# Mutating a minibinder against a Mov34/MPN/PAD-1 family protein

The target is a Mov34/MPN/PAD-1 family protein from Xanthomonadaceae.

Target sequence: MNDLLWEWSWPAVDGSVLVPASLLESLARYRQRAWNFERGGQLFIDPADPRGLVLSVATAPDGRDRAGWTWLELDPNRCKDEIRKYNSLGMRLIGHWHTHPQSVPRISTTDISSVGRFAQANAQFLENPLAVIVGQSPEPEGIQAWLFREGRPLLAQRRVMDTQS

Starting binder: SLFYTALPDPKSREEFERIVDALYSKEKEPLRLDAAESGKPLDPEETVEFYKKEGYSEEEIEEFKRKVQ

This is the structural model for those sequences.
């Protein structure tokens, strides 16, 4: 079943990240509610998918993470375990997701610094991480994506996939 | 290509474990994700110049400005 709903693209970057409904449903399920601390996890793609660069997995929030209402520190051991698990299934880490308590999420200057430093420290392996931020709005604008290049965030352009009959 | 934005295929189990440990090394600053706008605002001129270099239109740059802070 082809469940691709939209794609994220960047003007100077060839290709797009393809976003299936199942991935969006996972992120909507993980959305921060007023009574929750910030949540997050990792993002994986399946290089063998014949449709292209499909964002296949957003991993669930994990109780080992440390979190508050506006901040999250991903537990390094659960992150390593996830990379081992999904790599054994042929999938590759492409980035991270987390929630913001805002309706339409904004990327914070703290997010920019942290992800930028992560990208620089890991340039050999993951130079351009994808960051997906999930706000409280159920509308498409409630999920925003950013590609880090040269340690700086580039806002994804969203295009709805053509569903011809 | 966006494919280069993901972790590469390792050549061995040893190389894979080295990559995994390097990504989340305790010697690196932890990955902290934070909704609070506690840092300095971005330099507006530097931001506009970077987005122009990356091929964004003036309208798209204005959209970005609304999505930061």
């Amino acid at each position: 079943m082809n469940d691709l709903l939209w794609e994220w693209s960047w003007p100077a970057v060839d290709g797009s990240v393809l976003v299936p409904a199942s991935l969006l449903e996972s992120l909507a399920r993980y959305r921060q509610r007023a009574w929750n601390f910030e949540r997050g996890g990792q993002l994986f793609i399946d290089p063998a998918d014949p449709r292209g660069l499909v964002l296949s997995v957003a991993t669930a929030p994990d109780g080992r993470d440390r979190a508050g209402w506006t901040w999250l520190e991903l537990d390094p051991n659960r992150c390593k375990d996830e990379i081992r698990k999904y790599n054994s299934l042929g999938m590759r880490l492409i980035g991270h997701w987390h929630t913001h308590p805002q309706s339409v999420p904004r990327i914070s200057t703290t997010d920019i610094s942290s992800v930028g430093r992560f990208a620089q420290a890991n340039a050999q392996f993951l130079e351009n991480p994808l960051a997906v931020i999930v706000g409280q709005s159920p509308e498409p604008e409630g999920i925003q994506a950013w590609l880090f290049r040269e340690g700086r965030p580039l806002l994804a352009q969203r295009r709805v996939m053509d569903t011809q009959s | 290509s966006l494919f280069y934005t993901a972790l590469p295929d390792p050549k061995s189990r040893e190389e894979f474990e080295r990559i995994v440990d390097a990504l989340y090394s305790k010697e690196k600053e932890p990955l902290r994700l934070d909704a609070a706008e506690s840092g300095k605002p971005l330099d507006p001129e530097e931001t506009v110049e970077f987005y122009k270099k990356e091929g964004y239109s003036e309208e798209e740059i204005e959209e970005f400005k609304r999505k930061v802070q």

All structures and binding outcomes here are computed predictions, not experimental measurements.

## Round 1

With p.Tyr24Met and p.Gln69Phe in place, the target is predicted to be engaged far worse than by the starting binder, which remains the incumbent, or best design so far. Binder loop residue Tyr24 hydrogen-bonds to target Gln42 and His96, while terminal Gln69 binds target Arg106 and Ile107 through its backbone. The variant cannot be placed reliably. Methionine lacks tyrosine's ring and hydroxyl, a plausible cost, though either mutation could be responsible.

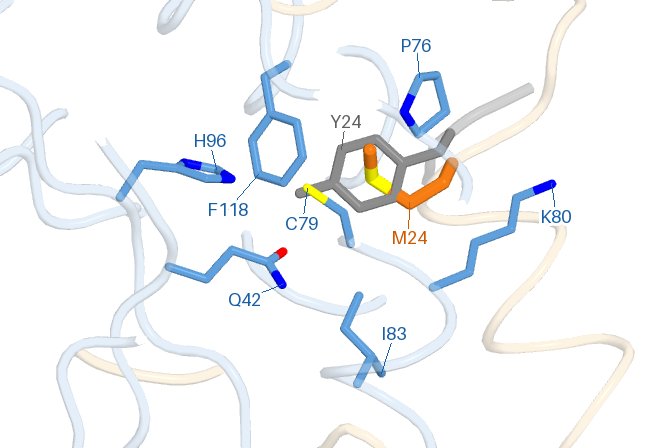
Binder p.Tyr24Met, with the old side chain gray, the new one orange, and target residues including Gln42, His96 and Phe118 blue. The close-ups each come from a single predicted structure, whose polar contacts are dashed; some don't hold up in repeat predictions, and the text doesn't count them.

## Round 2

Predicted binding after p.Pro8Phe and p.Phe50Lys is far weaker. Binder loop position 8 trades target Phe125 for Arg92. In the binder's second helix, Phe50 rests against target Arg149, Glu150, Arg152 and Leu154, whereas Lys50 hydrogen-bonds to Gln136 in a shifted pose. Losing either proline's rigidity or the aromatic packing could drive the shift.

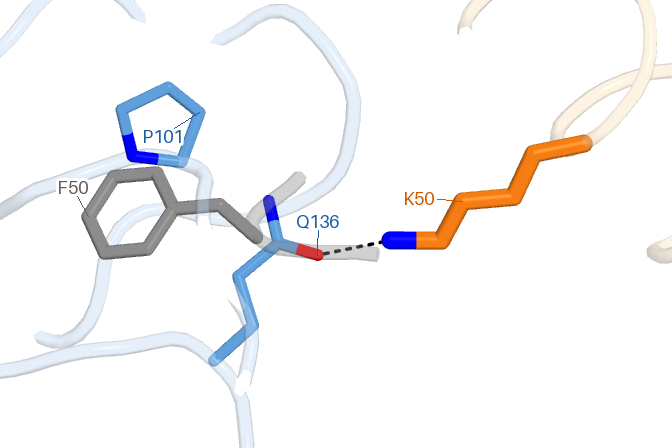
Binder p.Phe50Lys with target Pro101 and Gln136, the old binder overlaid on the new pose.

## Round 3

One would expect the p.Phe50His and p.Phe64Leu variant to bind far more weakly than the incumbent. Binder His50 keeps no stable contact, and position 64, in the third helix, moves from target Trp146 to Trp69. The pose changes, and binder Glu37 loses target Ser108 and Thr109. The smaller side chains may anchor these helices less well.

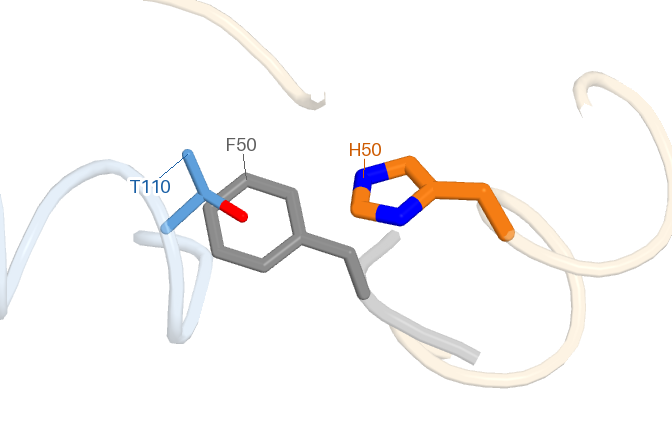
Binder p.Phe50His with target Thr110, the old binder overlaid on the new pose.

## Round 4

As long as p.Glu29Lys and p.Phe50Tyr are included, the binder is expected to underperform the incumbent. Reversing the charge at binder loop position 29 removes a salt bridge to target Arg117 and may introduce repulsion. Binder Tyr50, though still aromatic, also loses its predecessor's packing, so both mutations are suspects.

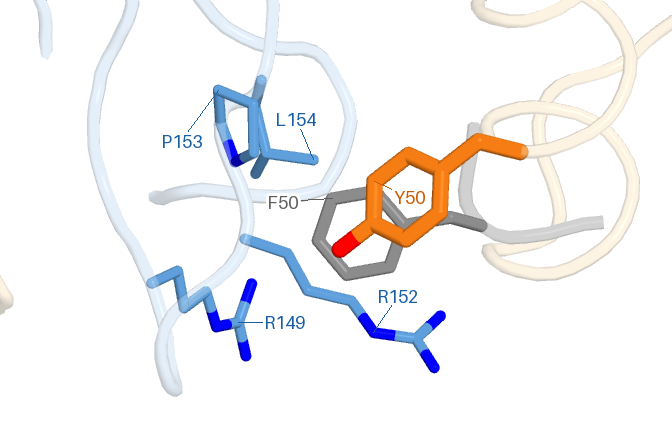
Binder p.Phe50Tyr with target Arg149, Arg152, Pro153 and Leu154, the old binder overlaid on the new pose.

## Round 5

After p.Ile19Glu and p.Glu29Asp, the modelled binder holds the target far more loosely than the incumbent does. Binder Asp29 keeps the salt bridge to target Arg117, and Glu19, in the first helix, still meets target Phe125, but the pose shifts. Placing a carboxylate against that nonpolar ring is a plausible penalty.

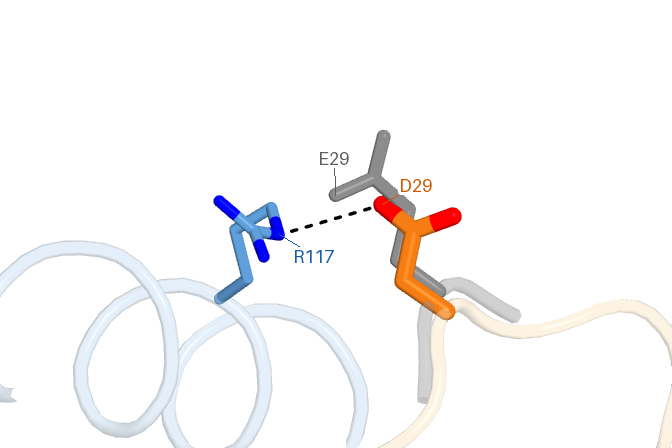
Binder p.Glu29Asp with target Arg117.

## Round 6

With p.Ile19Val and p.Glu37Leu in place, predicted engagement is far worse than the incumbent's, and no dependable pose emerges. Valine shortens the binder side chain that meets target Phe125. Leucine removes the charge of binder Glu37, a loop residue that lies against target Ser108 and hydrogen-bonds to the Thr109 backbone. Either loss might matter.

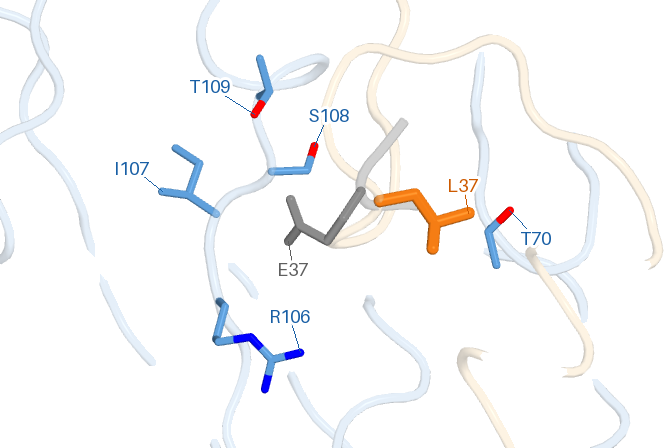
Binder p.Glu37Leu with target residues including Arg106, Ser108 and Thr109.

## Round 7

Computed binding after p.Thr5Asp and p.Glu54Ser is weaker. Binder loop residue Asp5 adds a hydrogen bond to target Asn128. In the second helix, Ser54 keeps the backbone bond to target Ala12 but gives up the salt bridge to Arg149. That loss may outweigh both the new bond and relief from the like charge of target Glu150.

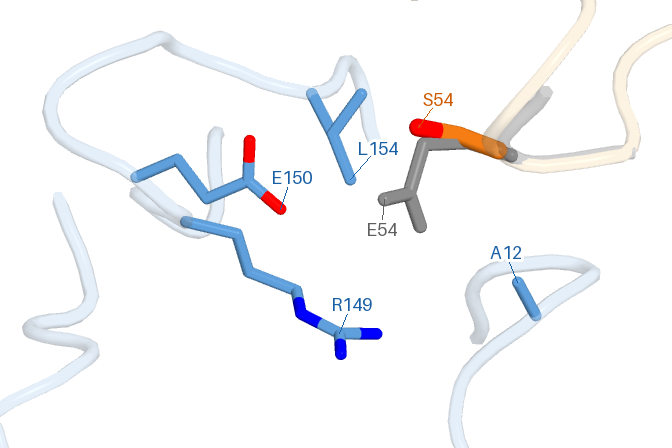
Binder p.Glu54Ser with target Ala12, Arg149, Glu150 and Leu154.

## Round 8

One would expect the p.Tyr4Phe and p.Asp34Ser variant to bind more tightly than the incumbent, and both mutations are carried forward. Binder Tyr4 has no lasting contact, but Phe4 settles into a largely hydrophobic patch including target Trp10, Val13, Val17, Leu53 and Leu147, taking over contacts from binder Leu2. Without a hydroxyl, the ring is probably easier to bury.

On the binder's strand, Ser34 preserves aspartate's contacts and adds a hydrogen bond to the target Thr70 backbone. Both changes may contribute.

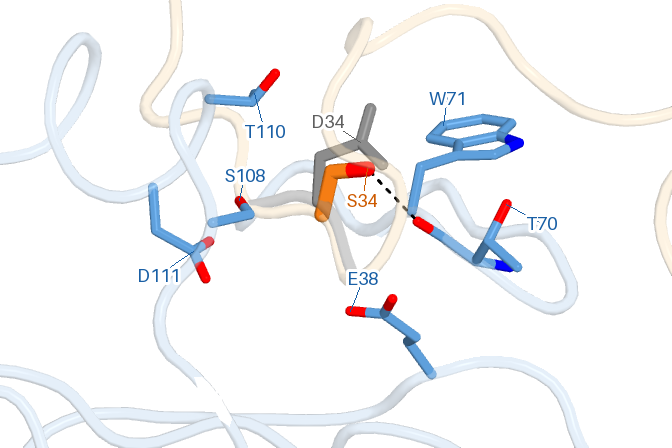
Binder p.Asp34Ser with target residues including Thr70, Trp71 and Thr110.

## Round 9

As long as p.Phe4Tyr and p.Ala36Pro are included, the binder is predicted to underperform the new incumbent. Restored binder Tyr4 leaves the hydrophobic patch and only grazes target Asn128, consistent with a cost for burying its hydroxyl. However, binder loop residue Pro36 presses against target His100, Gln102, Arg106 and Ser108, where alanine makes little contact, and the pose moves, so the reversion is not tested alone.

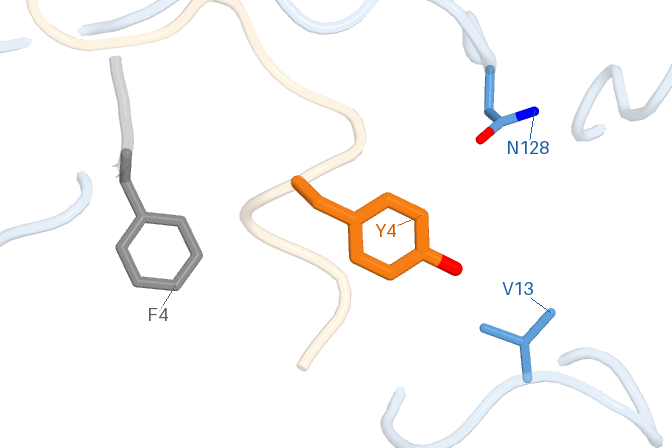
Binder p.Phe4Tyr with target Val13 and Asn128, the old binder overlaid on the new pose.

## Round 10

After p.Phe3Tyr and p.Arg32Tyr, the binder is predicted to hold on more tightly, and it becomes the incumbent. Binder Tyr3 firms up a marginal contact with target Val13. On the strand, Tyr32 gives up arginine's salt bridge to target Glu73, keeps Trp71 and the backbone bond to Ser114, and adds packing against Thr110. The salt bridge appears dispensable, perhaps because a ring suits the surface beside Trp71.

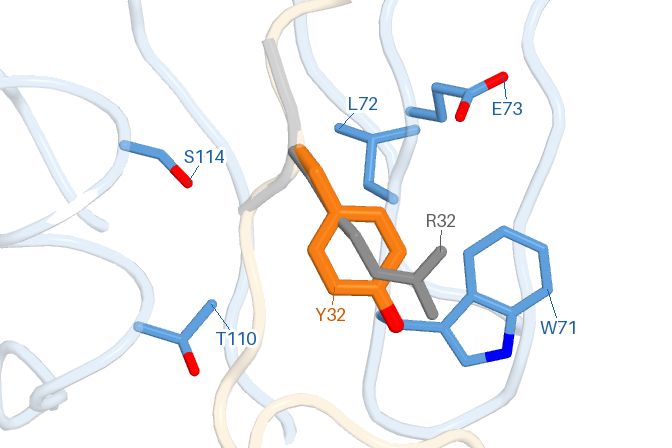
Binder p.Arg32Tyr with target residues including Trp71, Glu73 and Thr110.

## Round 11

With p.Val20Leu and p.Lys67Arg in place, modelled engagement is worse than the incumbent's. In the binder's first helix, Leu20 reaches target Arg84 as well as Lys80 and Ile83. In the third, position 67 leaves target Trp35 for a surface including Val104, Gln144 and Trp146. Meanwhile binder Asp21 loses a salt bridge to target Arg84, and binder Lys28 a hydrogen bond to Asn122. The added packing may not repay these polar losses.

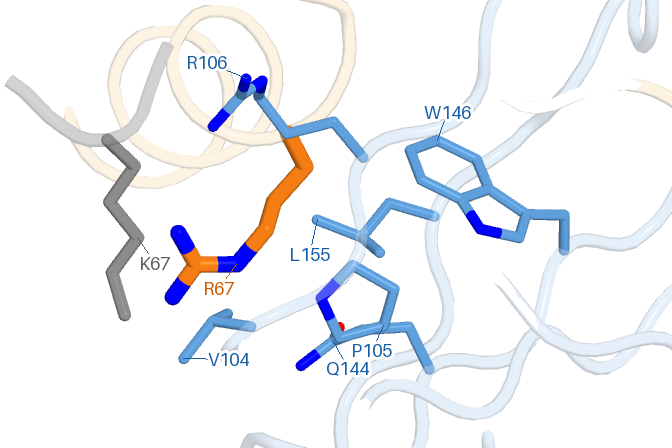
Binder p.Lys67Arg with target residues including Val104, Gln144 and Trp146, the old binder overlaid on the new pose.

## Round 12

Predicted binding after p.Leu31His and p.Glu37Ala is far weaker. Binder loop residue His31 retains the backbone bond to target Leu74 and gains packing against Leu74, Val115 and Phe118, nonpolar neighbours that may suit a polar ring poorly. Binder Ala37 bonds to target Thr109 and Thr110 through its backbone but cannot supply glutamate's side-chain hydrogen bonds, another possible cost.

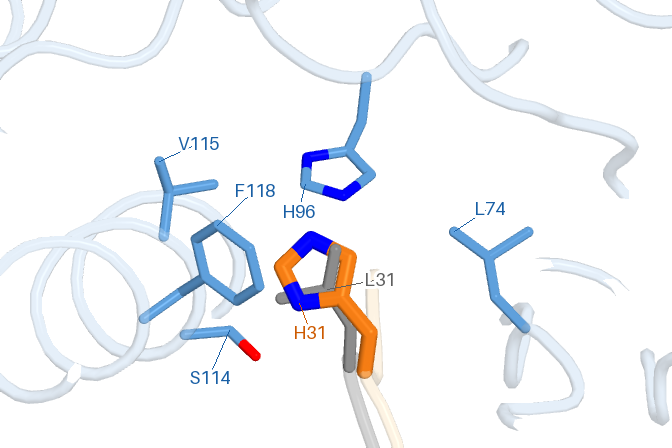
Binder p.Leu31His with target residues including Leu74, His96, Val115 and Phe118.

## Round 13

One would expect the p.Glu17Trp and p.Tyr24Val variant to bind far more weakly than the incumbent. Its placement is too uncertain to read contacts from. Tryptophan cannot reproduce the salt bridge from binder Glu17, in the first helix, to target Arg84. Valine cannot make binder Tyr24's hydrogen bonds and probably underfills its site among target Pro76, Cys79, Lys80, Ile83 and Phe118.

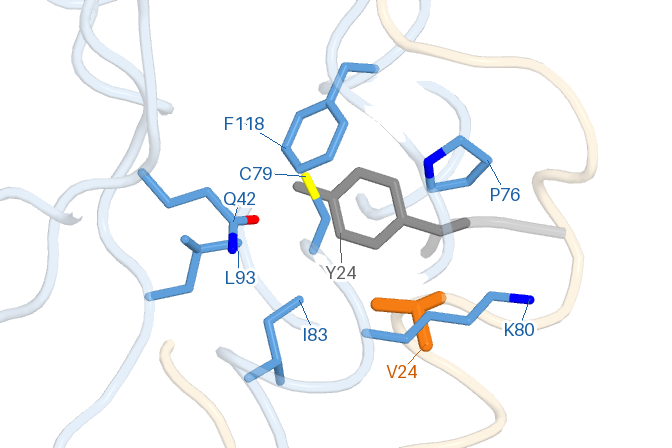
Binder p.Tyr24Val with target residues including Gln42, Pro76, Ile83 and Phe118.

## Round 14

As long as p.Lys28Leu and p.Leu33Gln are included, the binder is expected to fall far short of the incumbent. Binder loop residue Lys28 hydrogen-bonds to target Asn122, while strand residue Leu33 pairs with the target Leu72 backbone and rests against His98. The mutations reverse the polarity of both sites, a plausible mismatch, although there is no trustworthy pose to confirm it.

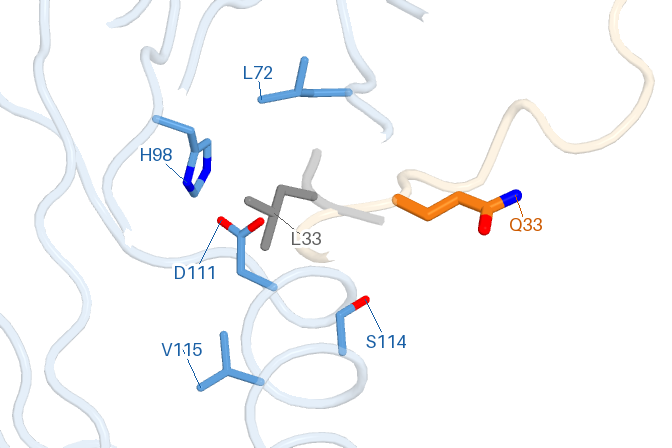
Binder p.Leu33Gln with target residues including Leu72, His98 and Val115.

## Round 15

After p.Leu33Ile and p.Ser38Asn, the binder's predicted hold is far looser than the incumbent's. Binder Ile33 keeps both target Leu72 and His98, and loop residue Asn38 gains a backbone bond to target Thr110. Binder Asp21 loses its salt bridge to target Arg84, but the contacts do not explain so large a drop.

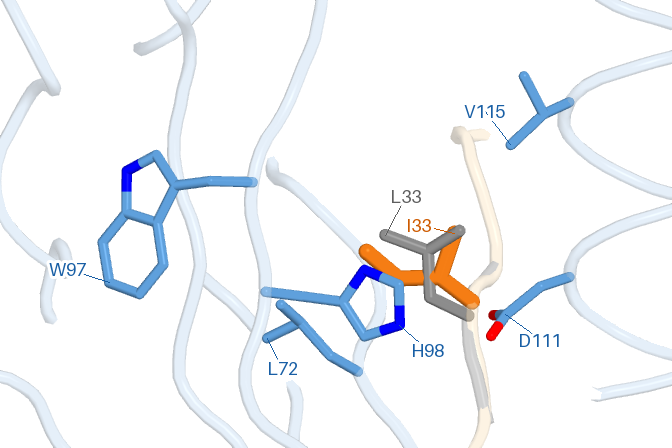
Binder p.Leu33Ile with target residues including Leu72, Trp97 and His98.

## Round 16

With p.Ala35Ser and p.Tyr56Ile in place, the target is predicted to be engaged better, and this variant becomes the incumbent. Just past the binder's strand, Ser35 keeps alanine's contacts and adds a side-chain hydrogen bond to target Glu38. Binder loop residue Ile56 retains packing against target Pro101 but sheds tyrosine's other contacts, including its hydrogen bonds. Elsewhere, binder Glu37 gains a salt bridge to target Arg106. The new polar pairings may explain the gain, though neither mutation is isolated.

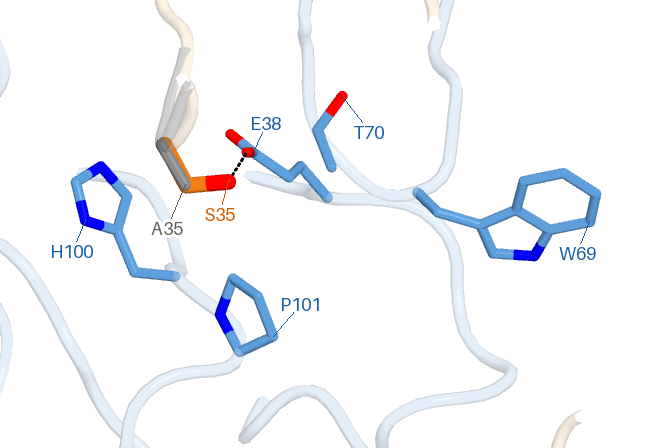
Binder p.Ala35Ser with target residues including Glu38, Thr70, His100 and Pro101.

## Round 17

Computed binding after p.Glu37Arg and p.Phe50Asn is far weaker. Binder Arg37 loses glutamate's whole network with target Arg106, Ser108, Thr109 and Thr110, plausibly through repulsion from Arg106. Binder position 50, which lies against target Thr70 in the incumbent, moves to Ser103 and Pro138 and may share the blame.

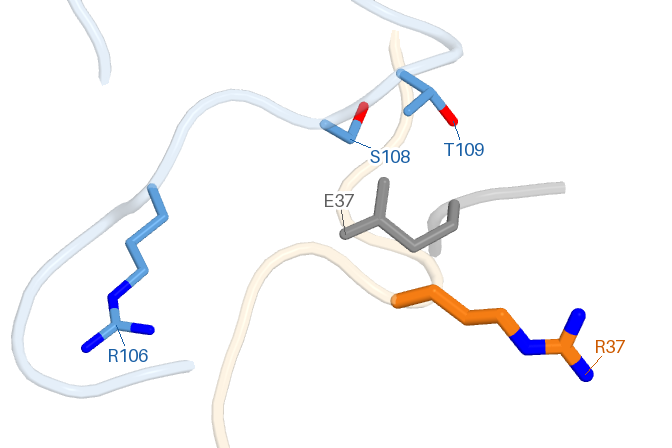
Binder p.Glu37Arg with target Arg106, Ser108 and Thr109.

## Round 18

One would expect the p.Thr5Tyr and p.Ala36Tyr variant to bind about as tightly as the incumbent, which is retained. Binder position 5 exchanges hydrogen bonds to the target Glu127 and Asn128 backbones for packing against Ile45, Leu53 and Arg92, possibly an even trade. Binder Tyr36, like alanine, only brushes the target.

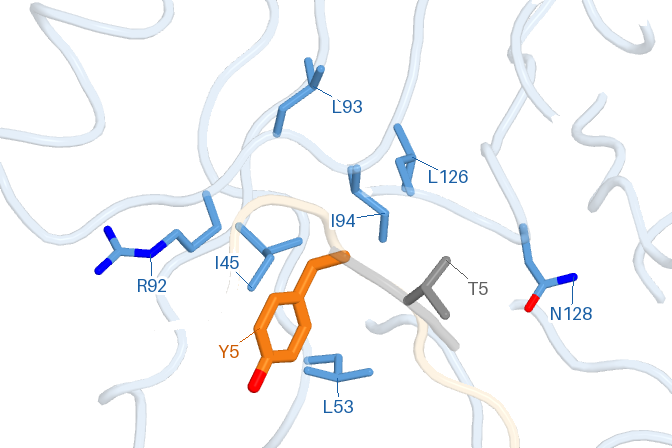
Binder p.Thr5Tyr with target residues including Ile45, Leu53, Arg92 and Asn128.

## The final design and what the target favors

The best design is the round 16 variant, predicted to bind far better than the start and with a confidently modelled interface. It carries p.Phe3Tyr, p.Tyr4Phe, p.Arg32Tyr, p.Asp34Ser, p.Ala35Ser and p.Tyr56Ile.

Final binder: SLYFTALPDPKSREEFERIVDALYSKEKEPLYLSSAESGKPLDPEETVEFYKKEGISEEEIEEFKRKVQ

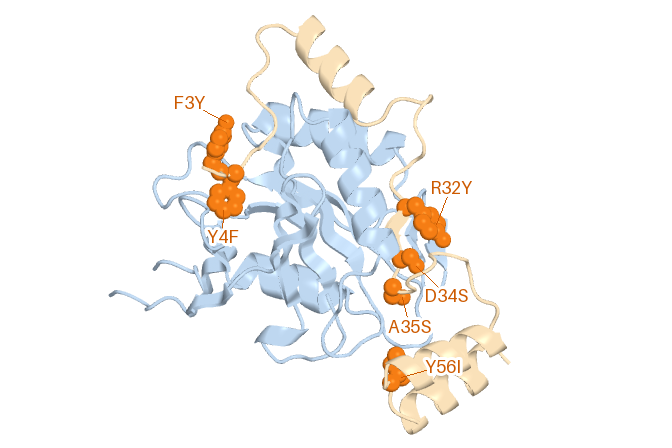
The final complex, with the target pale blue, the binder pale orange, and side chains that differ from the start as orange spheres.

Because the mutations come in pairs, preferences at single positions are inferences. Near the binder's N-terminus, the predictions favor phenylalanine at 4 for the hydrophobic patch around target Trp10 and Leu53. They also favor keeping binder Ile19 against target Phe125, acidic residues at 17 and 21 facing target Arg84 and Lys80, and Tyr24, which combines ring packing with hydrogen bonds to target Gln42 and His96.

Binder residues 31 to 35 pair with the target backbone at Leu74, Leu72 and Thr70. Here the favored side chains are leucine at 31 and 33, tyrosine at 32, and small hydrogen-bonding serines at 34 and 35, followed by glutamate at 37 for target Arg106 and Thr109. The binder's last two helices change target partners between models, so their contacts are less certain guides, although every variant replacing Phe50 fares worse.

The predictions argue against shrinking binder Tyr24, replacing Glu37, putting polar side chains at 19, 31 or 33, and facing target Arg106 or Arg117 with positive charges. They favor extra packing mainly where the surrounding hydrogen-bond network survives.